# Replacements in a minibinder for ComFB

The target is the late competence development protein ComFB from Marinobacter, or possibly one domain of it. Its site is mostly helical, mixing exposed hydrophobic side chains with charged ones.

Target sequence: MVKGKRHNHWRHKVMSFRDAIDNFYERLVLDAIQATRVEGDTADFLTDVMCVALNRLPSRYYRHSIDMMFYLADEELKDMKEKSLAAVKAARDFVREHQRE

Starting binder, a 68-residue minibinder with two helices: GLSPEERAALEALYPQVQRNYVFMVELFGRQVATAEAEEDAEEGRANLRLVDRRFREKSREFRARLAQ

In silico complex, binder last:
Amino acid sequence: MVKGKRHNHWRHKVMSFRDAIDNFYERLVLDAIQATRVEGDTADFLTDVMCVALNRLPSRYYRHSIDMMFYLADEELKDMKEKSLAAVKAARDFVREHQRE
Amino acid sequence: GLSPEERAALEALYPQVQRNYVFMVELFGRQVATAEAEEDAEEGRANLRLVDRRFREKSREFRARLAQ
């Protein structure tokens, strides 16, 4: 059974996990994944990358206070962005290595 | 009115708020531009509307406080 709908459903299910992890680092990690995306990235691979990257980063809860994001110090925001990109790059290497195992 | 110390603090804080506003607009703008699912694009647009509304409210508050 060829299932283009199921292929989109799997990817859609991965994206829906974002509602269960509602923090600023989640958005930064998703942005970094998009910035480093290459042809051949699968939904399963990117799901694992996202989980590994987020587990390496502190959680930031922002659902009730958009104001916290407006008041981040310049160096804090720069640090969060840099850590998110680095976590994604490391997660990509880790997942690639451990999927072959 | 504002004391000189309070005025200086607000004047220093507002550019920081402006820079973070720009960052969030760019972040959620990329979410919209790169979304593969319409649900993700709509989330980005909703976030842009929220960030813009909150920034306008903060700008109004800063102007009101500084006019004292």

Everything said about binding is inferred from computed structures, and nothing was measured. Each candidate is made from, and compared with, the best design so far, called the template.

## Q16A + R19Y + D40V

According to the prediction, these replacements make the binder much worse at holding the target. In the template, binder Gln16 hydrogen-bonds to the backbone of target Tyr71, while binder Arg19 and Asp40 form salt bridges with target Asp74 and Arg27. The new side chains cannot reproduce that chemistry, and the candidate has no reliable placement.

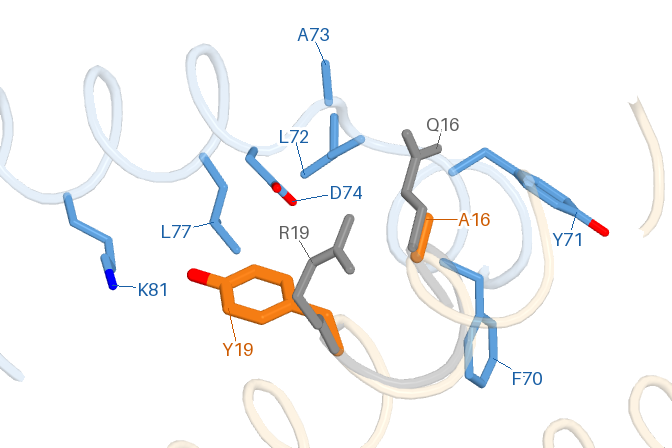
Q16A and R19Y overlaid on the template's pose near target Tyr71 and Asp74, with old side chains gray, new ones orange and target residues blue. The close-ups each come from a single predicted structure, whose polar contacts are dashed; a bond that most other predictions lack is treated as absent in the text.

## F23L + T34E

The F23L + T34E change hurts predicted binding badly. Binder Phe23 lies against target Phe24, Leu28, Leu77 and Lys81, whereas the smaller leucine only grazes Leu77. Binder Glu34 scarcely reaches target Gln34, which the threonine touched, and binder Glu36 loses its salt bridge to target Arg37. An underfilled hydrophobic patch is one plausible cause.

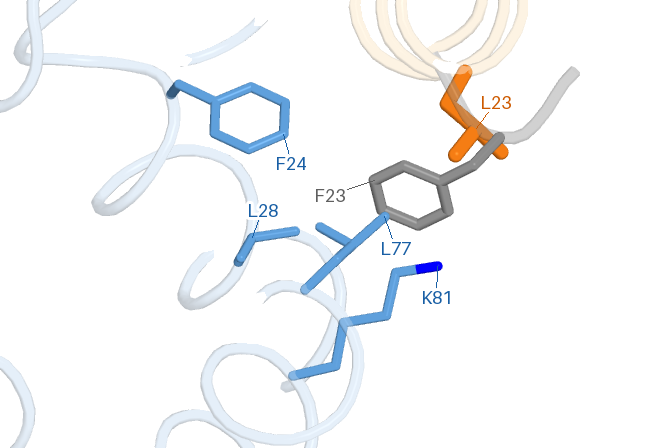
F23L beside target Phe24, Leu28, Leu77 and Lys81.

## R30Y + Q31M

Given these replacements, the model would expect greatly diminished binding. Tyrosine cannot keep binder Arg30's salt bridge with target Asp31, and methionine removes the polar amide of binder Gln31 beside target Arg27. This charged edge may prefer polar partners, though the candidate's placement is too uncertain to tell.

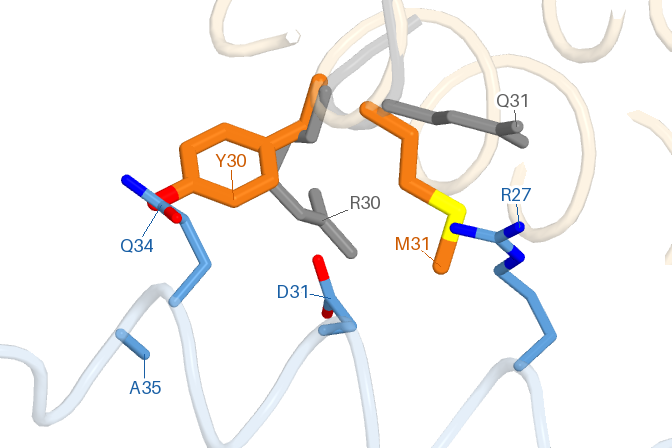
R30Y and Q31M overlaid on the template's pose near target Arg27 and Asp31.

## L27Q + V51L + F55M

Scoring this candidate suggests far poorer binding, with no dependable docking. Binder Leu27 normally nestles among target Phe24, Arg27, Leu28 and Asp31, where polar glutamine may be costly to bury. On the second helix, binder Val51 and Phe55 touch target Ile66 and Phe70, so reshaping them could also contribute.

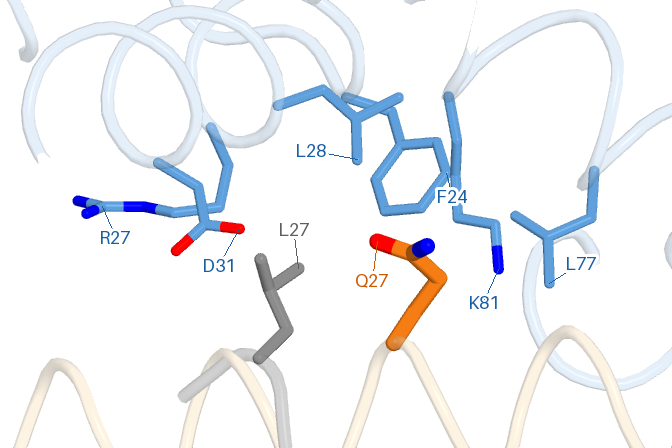
L27Q overlaid on the template's pose among target Phe24, Arg27, Leu28 and Asp31.

## Q16L + R19L

This pair is predicted to leave the binder much worse at holding the target. Leucines offer neither binder Gln16's hydrogen bond to the target backbone nor binder Arg19's charge opposite target Asp74. No convincing complex emerges, hinting that at least one of these polar links matters.

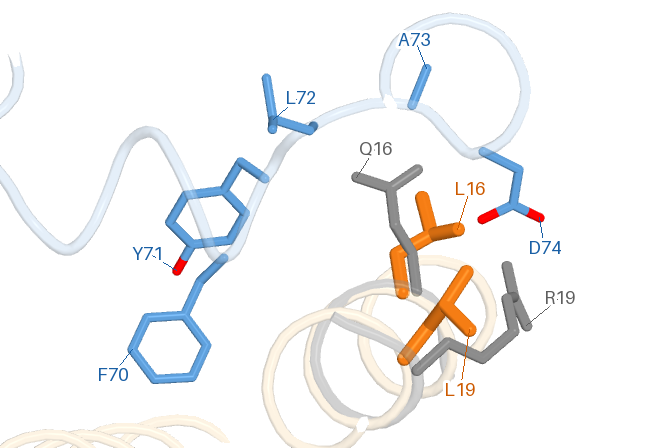
Q16L and R19L overlaid on the template's pose near target Tyr71 and Asp74.

## P15G + A35S + F55I

This change helps predicted binding. Binder positions 15 and 35 have no lasting target contact before or after, and binder Ile55 rests against target Phe70 as the phenylalanine did. An aromatic ring therefore seems unnecessary there, but the contacts do not explain the gain. All three replacements enter the template.

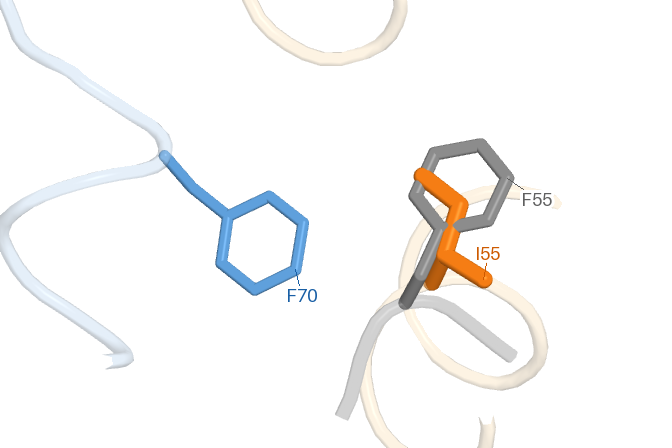
F55I beside target Phe70.

## L50Y + R63E

With these replacements, the model would expect greatly improved binding. Binder Leu50 touches only target Ile66. Tyrosine keeps that contact and also reaches target Asp67 with a hydrogen bond, suiting a spot where hydrophobic and acidic residues adjoin. Nearby, binder Met24 gains contact with target Phe24, and binder Gln16 bonds to the backbone of target Leu72.

Binder position 63 has no regular target contact as either residue, so Tyr50 is the likelier contributor, though it is not tested alone. Both replacements are carried forward.

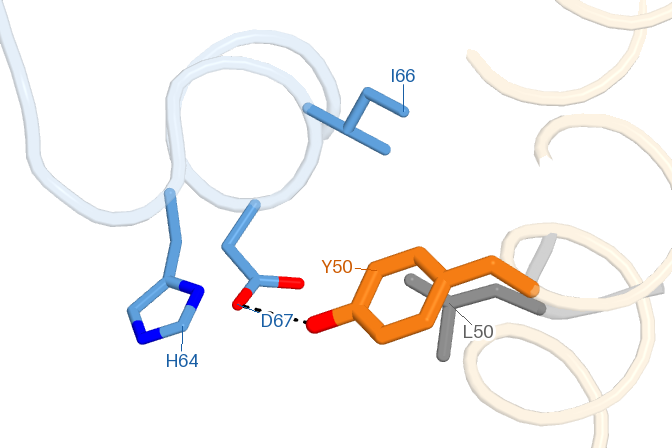
L50Y beside target Ile66 and Asp67.

## R19L + V51I

Scoring this pair suggests far poorer binding. Binder Leu19 still touches target Asp74 but cannot form arginine's salt bridge. Binder Val51, which in this template meets target Phe70, becomes an isoleucine facing target Ile66 and Met69 instead. Binder Asn20 also loses its hold on Phe70, so either the missing charge or the shifted fit could be responsible.

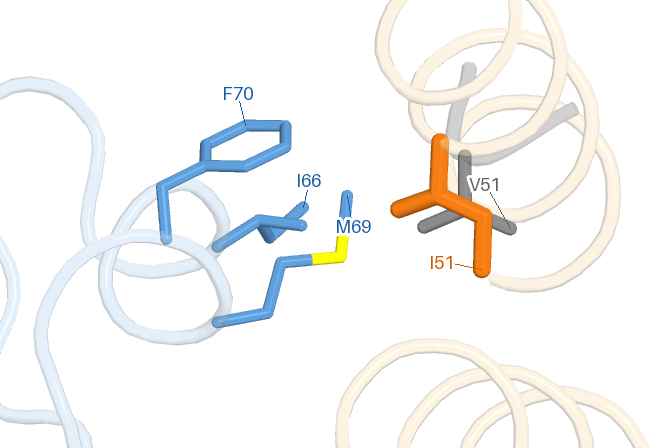
V51I near target Ile66, Met69 and Phe70.

## V51Y + K58L

According to the prediction, these replacements make the binder's hold much weaker. Binder Tyr51 adds target Met69 to valine's Phe70 contact. Binder Lys58, however, lies along target Phe70 and Tyr71 and hydrogen-bonds to the latter, while leucine keeps only Phe70. Binder Gln16 also lets go of target Leu72, so this end of the interface appears to loosen.

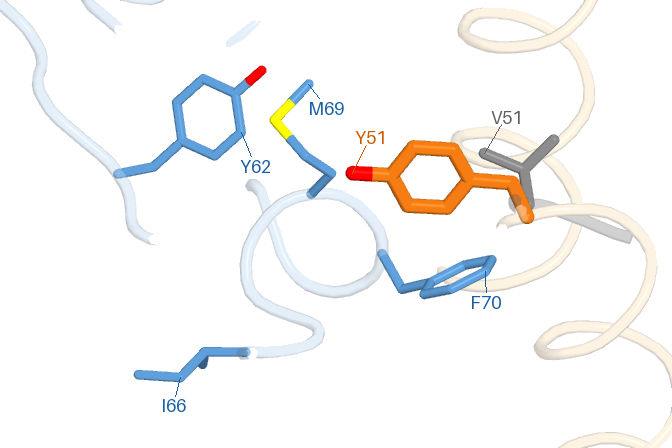
V51Y near target Ile66, Met69 and Phe70.

## N20L + L27V

The N20L + L27V change sharply hurts predicted binding, leaving no trustworthy pose. Binder Asn20 hydrogen-bonds to the backbone of target Met69, Phe70 and Leu72. Leucine is similar in size but would leave those groups unpartnered. Valine at binder position 27 also has less reach toward target Phe24 and Leu28.

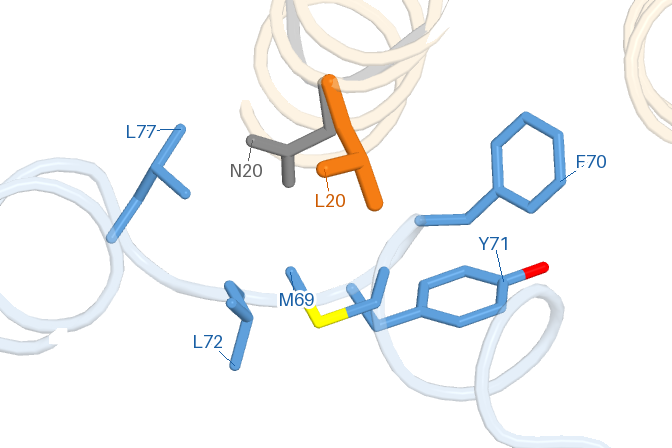
N20L overlaid on the template's pose near target Met69, Phe70 and Leu72.

## Y50D + R54Q

Given this pair, the model would expect greatly diminished binding. Binder Asp50 keeps target Ile66 but loses tyrosine's hydrogen bond to target Asp67. Binder Gln54 still touches Asp67 and Phe70, without arginine's salt bridge. Binder Lys58 now pairs with Asp67, but this apparently cannot offset adding negative charge and removing positive charge near an acidic residue.

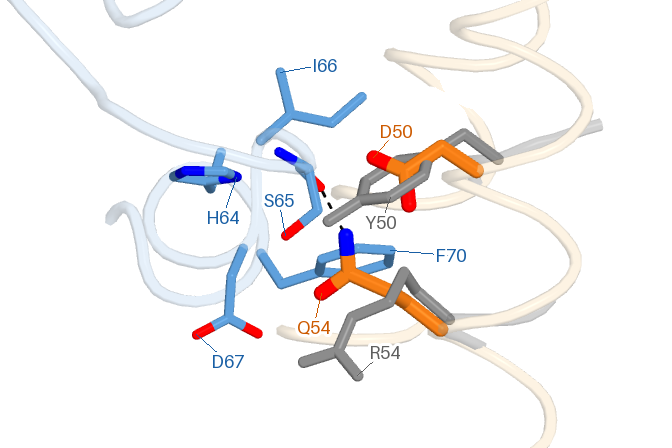
Y50D and R54Q near target Ile66, Asp67 and Phe70.

## F28L + K58V

Scoring these replacements suggests far poorer binding. Binder Phe28 spans target Phe24, Arg27 and Ile66, while leucine only brushes Arg27. Valine at binder position 58 hardly reaches target Tyr71, losing lysine's hydrogen bond and its contact with target Phe70. Both side chains seem too short, and binder Met24 and Leu27 also slip off target Phe24.

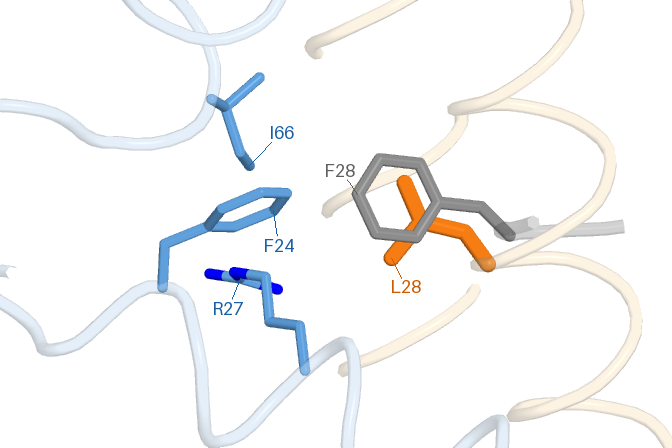
F28L near target Phe24, Arg27 and Ile66.

## M24H + Q31Y

In the prediction, this pair makes the binder much worse at holding the target. Flexible binder Met24 fits among target Phe24, Ile66, Met69 and Phe70, hydrophobic surroundings that probably suit a rigid, polar histidine poorly. Tyrosine also adds bulk where binder Gln31 meets target Arg27. The candidate cannot be placed with confidence.

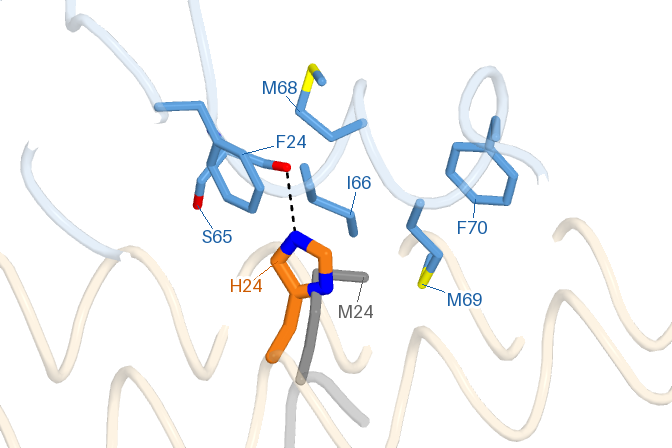
M24H among target Phe24, Ile66, Met69 and Phe70.

## F23W + K58L + A64E

This change hurts predicted binding severely. Binder Trp23 keeps phenylalanine's contacts with target Leu28, Leu77 and Lys81 and adds target Phe24 and Met69. Yet binder Met24 loses target Phe24 and Ile66, perhaps displaced by the larger ring, and binder Leu58 again forfeits target Tyr71. Binder position 64 stays off the interface. A broader footprint for one residue need not mean a better overall fit.

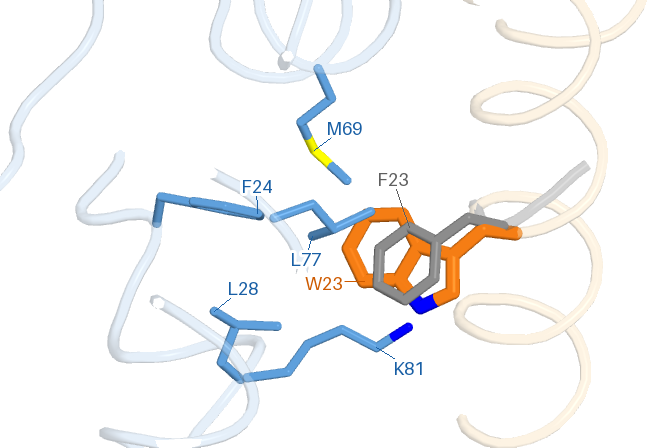
F23W among target Phe24, Leu28, Met69, Leu77 and Lys81.

## Y21Q + F28Y + Q31N

For this candidate, the model would expect greatly diminished binding. Glutamine removes binder Tyr21's ring from target Phe70, Tyr28 brings a hydroxyl to the binder's contact with target Phe24 and Ile66, and Asn31 shortens its reach toward target Arg27. Without a credible pose, the cause remains open.

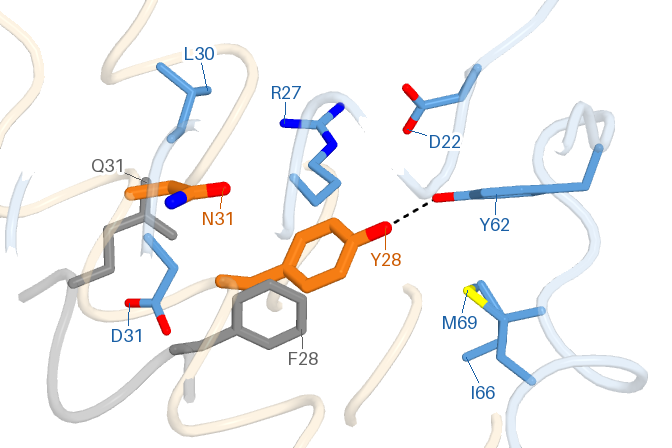
F28Y and Q31N near target Arg27, Asp31 and Ile66.

## F23Y + R30E + V51D

Scoring this combination suggests far poorer binding and no settled placement. Binder Glu30 would repel target Asp31, which arginine attracted. Binder Asp51 puts a charge where valine met target Phe70, and binder Tyr23 adds a hydroxyl near target Leu28 and Leu77. Any of these could be costly.

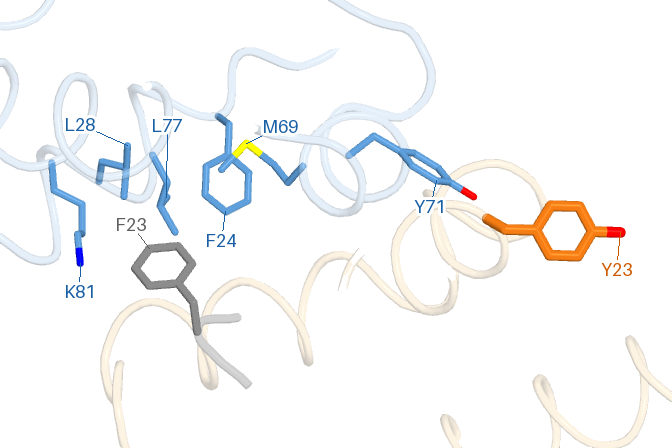
F23Y overlaid on the template's pose near target Leu28, Leu77 and Lys81.

## What the target wants from a binder

The best design carries P15G + A35S + L50Y + F55I + R63E. It has a confidently modelled interface and is predicted to bind far better than the start.

Final sequence: GLSPEERAALEALYGQVQRNYVFMVELFGRQVATSEAEEDAEEGRANLRYVDRRIREKSREFEARLAQ

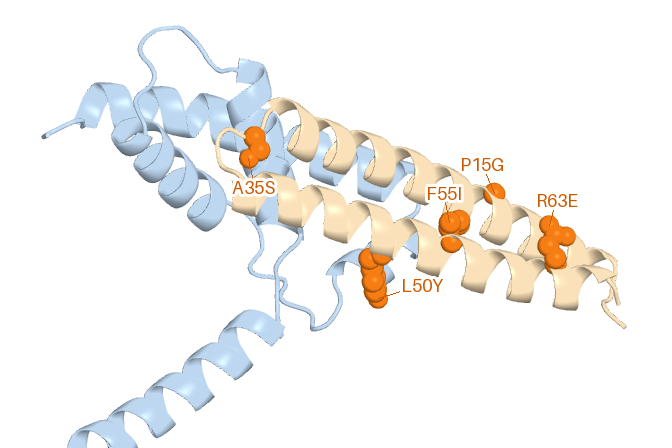
The final complex, with the target pale blue, the binder pale orange and side chains that differ from the start as orange spheres.

The predictions favor a hydrophobic center on the binder's first helix, with Phe23, Met24, Leu27 and Phe28 covering the surface formed by target Phe24, Leu28, Ile66, Met69 and Leu77. Binder Val17, Tyr21, Val51 and Ile55 surround target Phe70.

Around that center, they favor matched polar partners. Binder Gln16 and Asn20 bond to the target backbone, binder Tyr50 and Arg54 engage target Asp67, and binder Lys58 reaches target Tyr71. Binder Arg19 and Arg30 pair with target Asp74 and Asp31, while binder Asp40 and Glu43 pair with target Arg27.

They disfavor shrinking or polarizing the center, trading polar links for hydrophobic side chains, and placing acids beside target aspartates. Because every candidate combines replacements, each position's preference remains an inference.